Scientist: The target is a TlpA family protein disulfide reductase from Saprospiraceae: MSAKSYPWYLIGGIFAFLVIRYFYFQNPLVFGATAPLFCKERTDGRIICLDSAVDHYVLLDFWGSWCGPCRSANQIYALMYDRYQNASFKEAKGIRFISVALEKNRNNALLAIRQDGLHWPDQIIQEEMLDSELAKLYNIKRLPASFLIGPGGRIILSDPDIKELDDYLAHNLLKN

The starting nanobody, numbered sequentially along its chain, is: EVQLVESGGGLVQAGGSLRLSCVASGITIGDTAMAWYRQPPGNERDWVATIWWDSSRYADSVKGRFTVSRDNAKNTLYLQMNSLEPEDTATYYCWDVFNKIWGQGTLVTVSS

Colleague: All structures and binding outcomes here are predictions, with no measurements behind them.

Scientist: What does S55L do in the binder's CDR2?

Colleague: It is predicted to stabilize the complex and becomes the running best. Ser55 only grazes target Leu79, whereas leucine rests against both Leu79 and Arg83. The larger nonpolar side chain probably covers this helical patch better, though neighbouring contacts also rearrange.

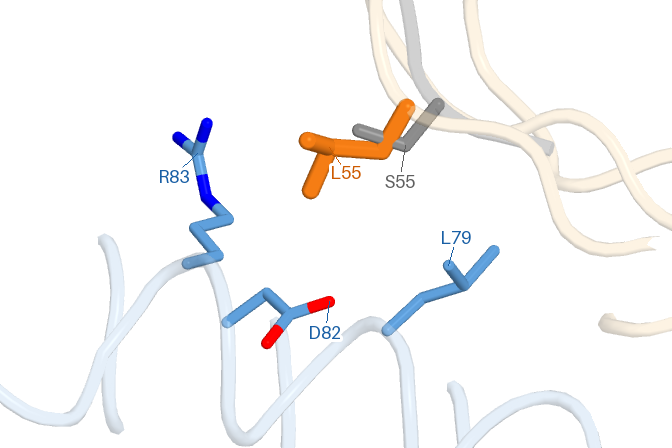
S55L with target Leu79, Asp82 and Arg83, showing the old side chain in gray, the new in orange and the target in blue. Only one of the repeated predictions is pictured each time, with dashes for its possible hydrogen bonds; the description keeps to bonds found in a majority of the models.

Scientist: And R57Y, in the same loop?

Colleague: Computed binding goes down sharply. Arg57 hydrogen-bonds to target Gln75 and the Asp116 backbone while lying against Ala78 and Leu79. Tyrosine keeps that packing and reaches target Gly117 and His119, but loses the hydrogen bonds, which seem to matter more.

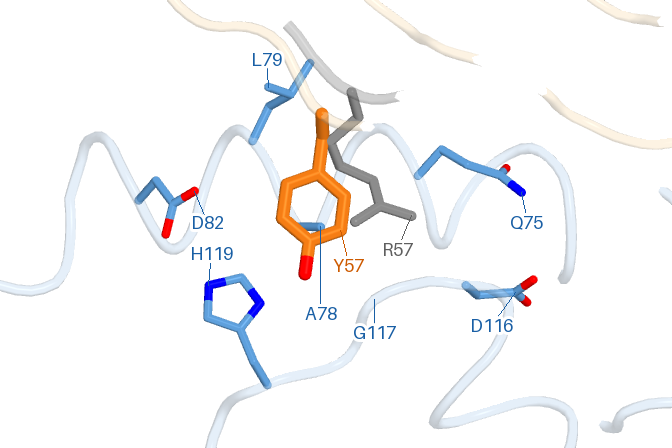
R57Y with target Gln75, Ala78, Leu79, Asp116, Gly117 and His119.

Scientist: What about R57T with F98E in CDR3?

Colleague: The pair scores far below the running best. Thr57 retains only target Leu79. Phe98 lies against target Ile76, Ile162, Lys163 and Asp166, while glutamate merely brushes Ile162. Either loss could be responsible.

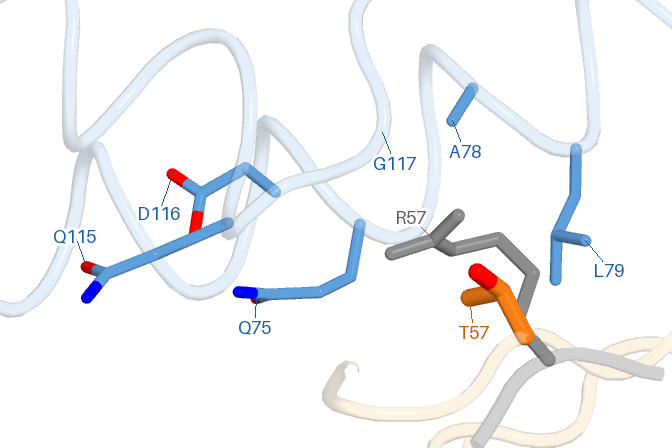
R57T with target Gln75, Ala78, Leu79 and Asp116.

Scientist: And F98E alone?

Colleague: It also comes out far behind. The binder cannot be placed reliably, so its new contacts are unknown. Plausibly, a carboxylate is a poor replacement for an aromatic ring beside the target's isoleucines and acidic Asp166.

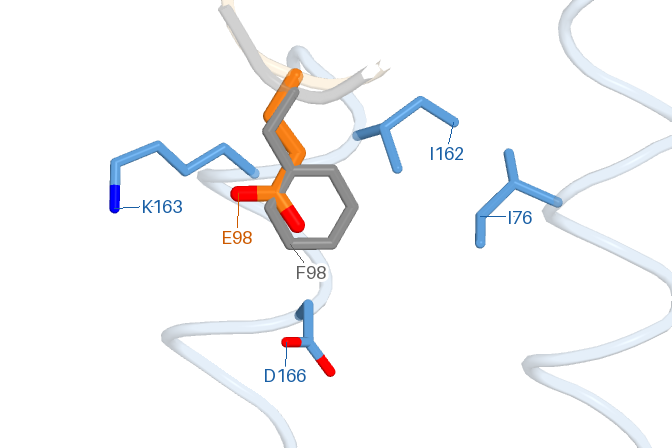
F98E overlaid on the earlier design's pose, with target Ile76, Ile162, Lys163 and Asp166.

Scientist: How do W52E in CDR2 and K100L in CDR3 fare?

Colleague: Together they are predicted to destabilize the complex greatly. Trp52 spans target Ile76, Leu79, Met80, Arg83 and Asp166, whereas glutamate just skims the first two. Leu100 meets target Gly68, where lysine had no stable partner, and the binder shifts. Lost hydrophobic cover is a likely cause, but the substitutions aren't separated.

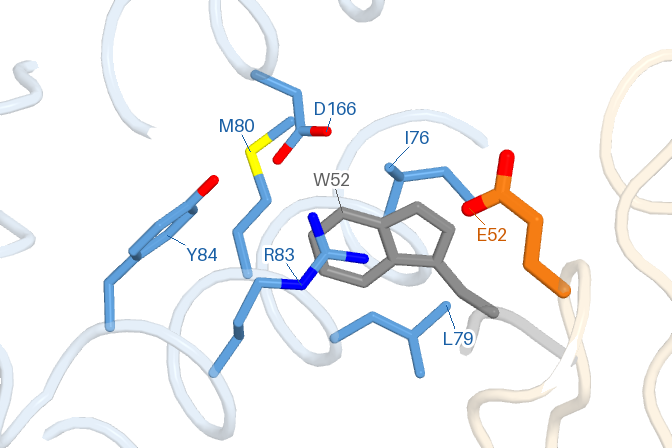
W52E with target Ile76, Leu79, Met80, Arg83 and Asp166.

Scientist: What happens with L55D and R57Q?

Colleague: Computed binding drops steeply. Asp55 trades leucine's packing for a salt bridge to target Arg83. Gln57 keeps target Leu79 but makes none of arginine's hydrogen bonds. The new charge pair apparently cannot cover those losses.

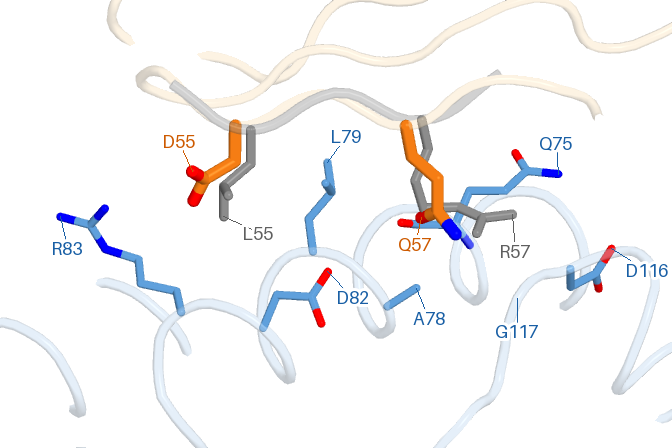
L55D and R57Q with target Gln75, Leu79, Arg83 and Asp116.

Scientist: And W52E with V97F in CDR3?

Colleague: This variant scores far below the running best. Phe97 keeps valine's contact with target Ile76 and adds Ser72. Glu52, however, replaces tryptophan's broad packing with a negative charge near target Asp166, which may repel it.

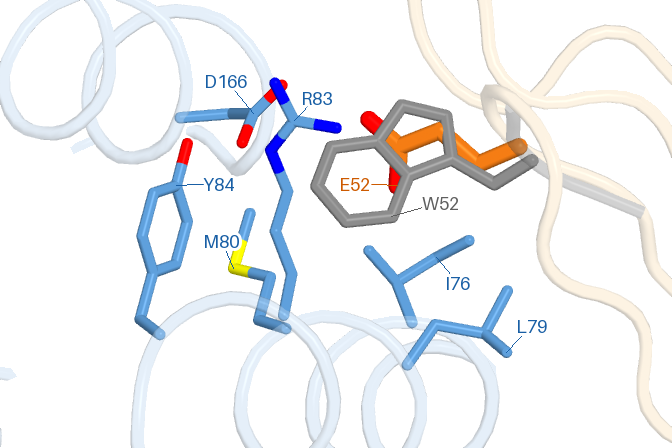
W52E with target Ile76, Leu79, Met80 and Asp166.

Scientist: What of W52Y, S56G and R57W, all in CDR2?

Colleague: They come out far behind, with no dependable binding geometry. Ser56 had only slight contact with target Leu79, so disturbing the well-connected Trp52 and Arg57 seems the likelier cause, although glycine could also loosen the loop.

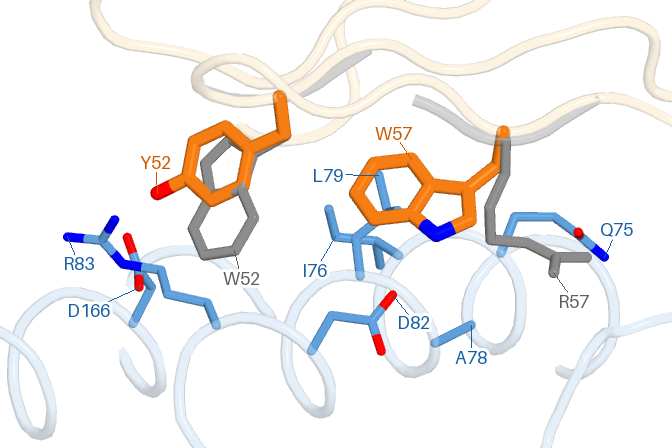
R57W and W52Y overlaid on the earlier design's pose, with target Gln75, Ile76, Leu79 and Arg83.

Scientist: How does R57K do?

Colleague: It is predicted to destabilize the complex strongly. Lysine keeps the charge and still lies along target Ala78 and Leu79, but the hydrogen bonds to Gln75 and the Asp116 backbone disappear. That suggests the site needs the reach and multiple donors of arginine's guanidinium group.

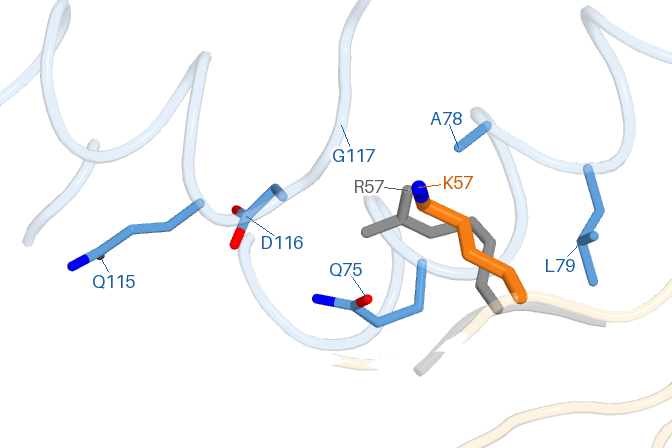
R57K with target Gln75, Ala78, Leu79 and Asp116.

Scientist: And L55V?

Colleague: Computed binding falls a long way. Valine keeps target Leu79 but touches Asp82 in place of Arg83. Being shorter and branched nearer the backbone, it may be unable to reach the nonpolar stem of that arginine.

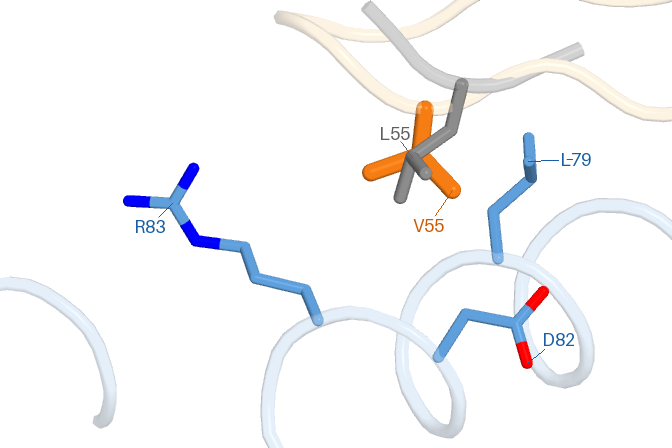
L55V with target Leu79, Asp82 and Arg83.

Scientist: What about W53Q in CDR2, with R57Q and F98V?

Colleague: That variant trails far behind in the prediction, and its placement is too uncertain to read contacts from. It removes Trp53's ring from beside target Arg83, along with Arg57's guanidinium and Phe98's ring, so no single substitution can be blamed.

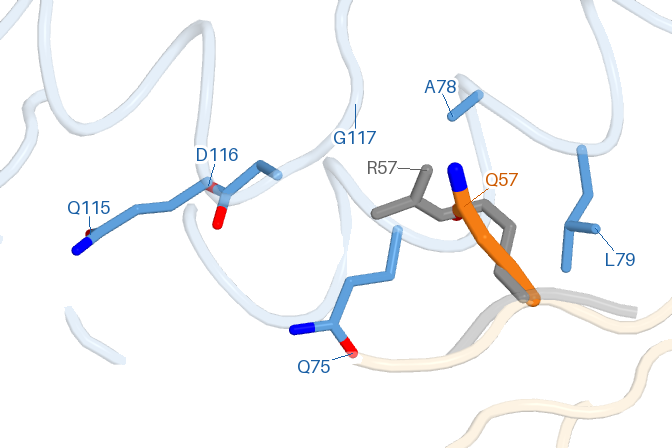
R57Q with target Gln75, Ala78, Leu79 and Asp116.

Scientist: And L55V, S56V and F98N?

Colleague: These score far below the running best, again without a trustworthy pose. L55V is already costly alone, and polar Asn98 probably suits the target's isoleucines poorly. Val56's share is unknown.

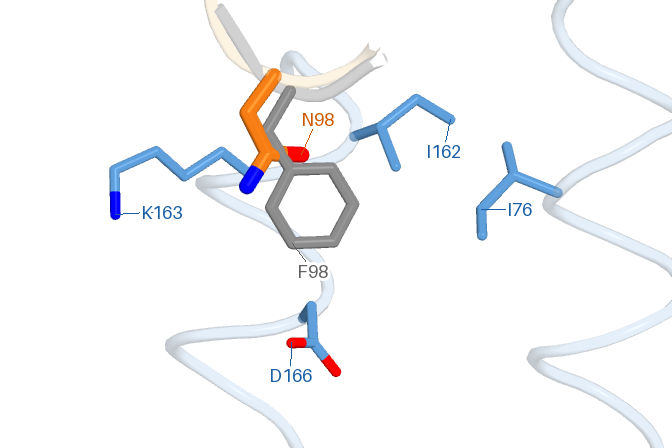
F98N overlaid on the earlier design's pose, with target Ile76, Ile162, Lys163 and Asp166.

Scientist: What does S56T do with N99Y in CDR3?

Colleague: Computed binding goes up, and both join S55L in the running best. Thr56, like serine, hardly reaches target Leu79. Asn99 had no consistent partner, but tyrosine settles against target Lys163. A ring along lysine's hydrocarbon stem could explain the gain, though threonine may contribute.

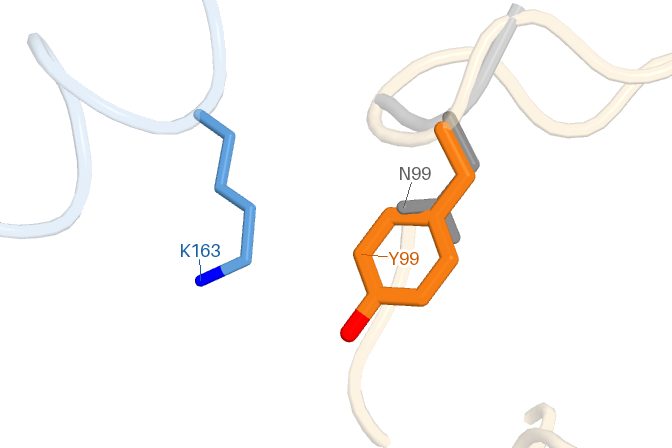
N99Y with target Lys163.

Scientist: How about T32N in CDR1 with W53Y?

Colleague: The pair comes out behind in the prediction. Neither residue at 32 steadily engages the target. Tyr53 keeps target Arg83 and adds a hydrogen bond to Asp166. Losses elsewhere may outweigh it: binder Trp52, Phe98 and Tyr99 part from target Ile76, Asp166 and Lys163, respectively.

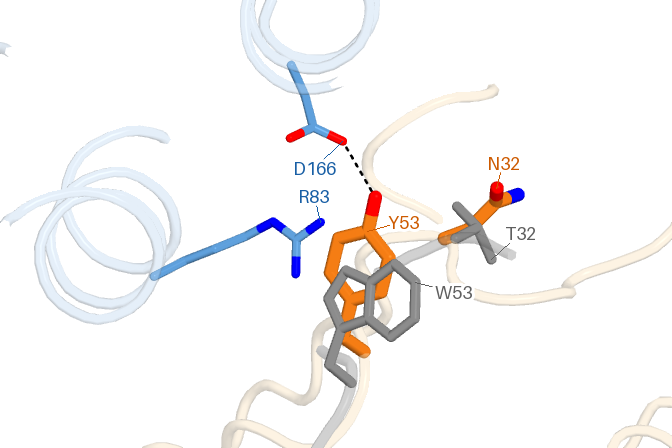
W53Y and T32N with target Arg83 and Asp166.

Scientist: And W52L?

Colleague: It is predicted to destabilize the complex severely. Of tryptophan's target partners, leucine keeps only Ile76, probably leaving the patch underfilled. The binder shifts, its Asp54 gaining a salt bridge to target Arg83 while its Phe98 and Tyr99 lose contacts.

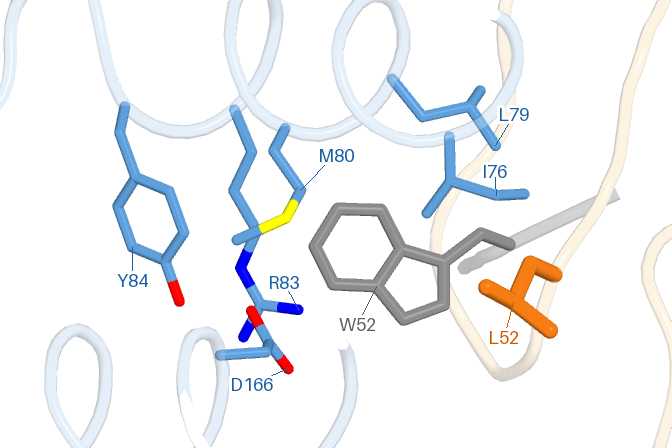
W52L with target Ile76, Leu79, Met80, Arg83 and Asp166.

Scientist: What about W52L, W53Y and V97G together?

Colleague: This variant comes out ahead in the prediction and becomes the running best. Leu52 covers less than tryptophan but now sits against target Leu79 and Met80. Tyr53 keeps target Arg83 and hydrogen-bonds to Asp166. Gly97 mostly withdraws from target Ile76, which binder Ala33 now contacts. Since W52L alone fares so poorly, the smaller side chains may fit only in combination, though the contacts don't establish why.

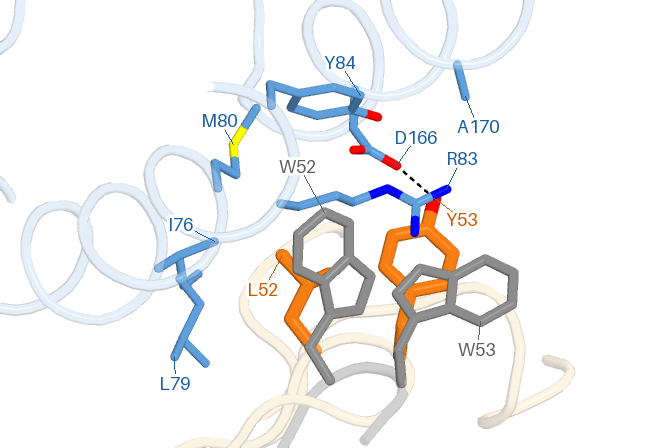
W52L and W53Y with target Leu79, Met80, Arg83 and Asp166.

Scientist: Which design is best overall?

Colleague: That one, carrying W52L, W53Y, S55L, S56T, V97G and N99Y. It scores far above the start, with a confidently predicted interface. Its sequence is: EVQLVESGGGLVQAGGSLRLSCVASGITIGDTAMAWYRQPPGNERDWVATILYDLTRYADSVKGRFTVSRDNAKNTLYLQMNSLEPEDTATYYCWDGFYKIWGQGTLVTVSS

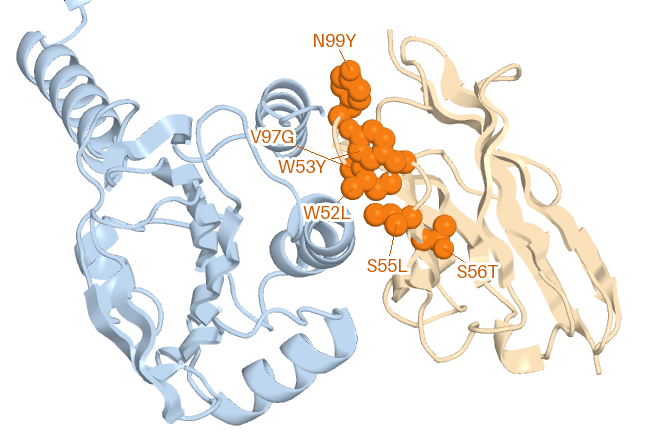
The whole final complex, with the target pale blue, the binder pale orange and side chains that differ from the start as orange spheres.

Scientist: So what does this target want from a binder?

Colleague: The predictions favor nonpolar cover from CDR2 along the target helix bearing Leu79, Met80 and Arg83, flanked by hydrogen bonds. That means leucine at binder position 55, and arginine at 57 to reach target Gln75 and the Asp116 backbone. Position 52 favors tryptophan, or leucine when accompanied by Tyr53 and Gly97. In CDR3, they favor aromatic Phe98, and probably Tyr99, against the target's Ile162 and Lys163 patch. Binder Tyr37, Trp47 and Trp95 complete the modelled interface around target Ser72, Gln75 and Ile76, though no variant probes them.

They disfavor replacing Arg57, even with lysine, shortening Leu55 to valine, and putting glutamate at 98. Acidic residues at 52 and 55 also look unfavorable, though they appear only alongside other substitutions.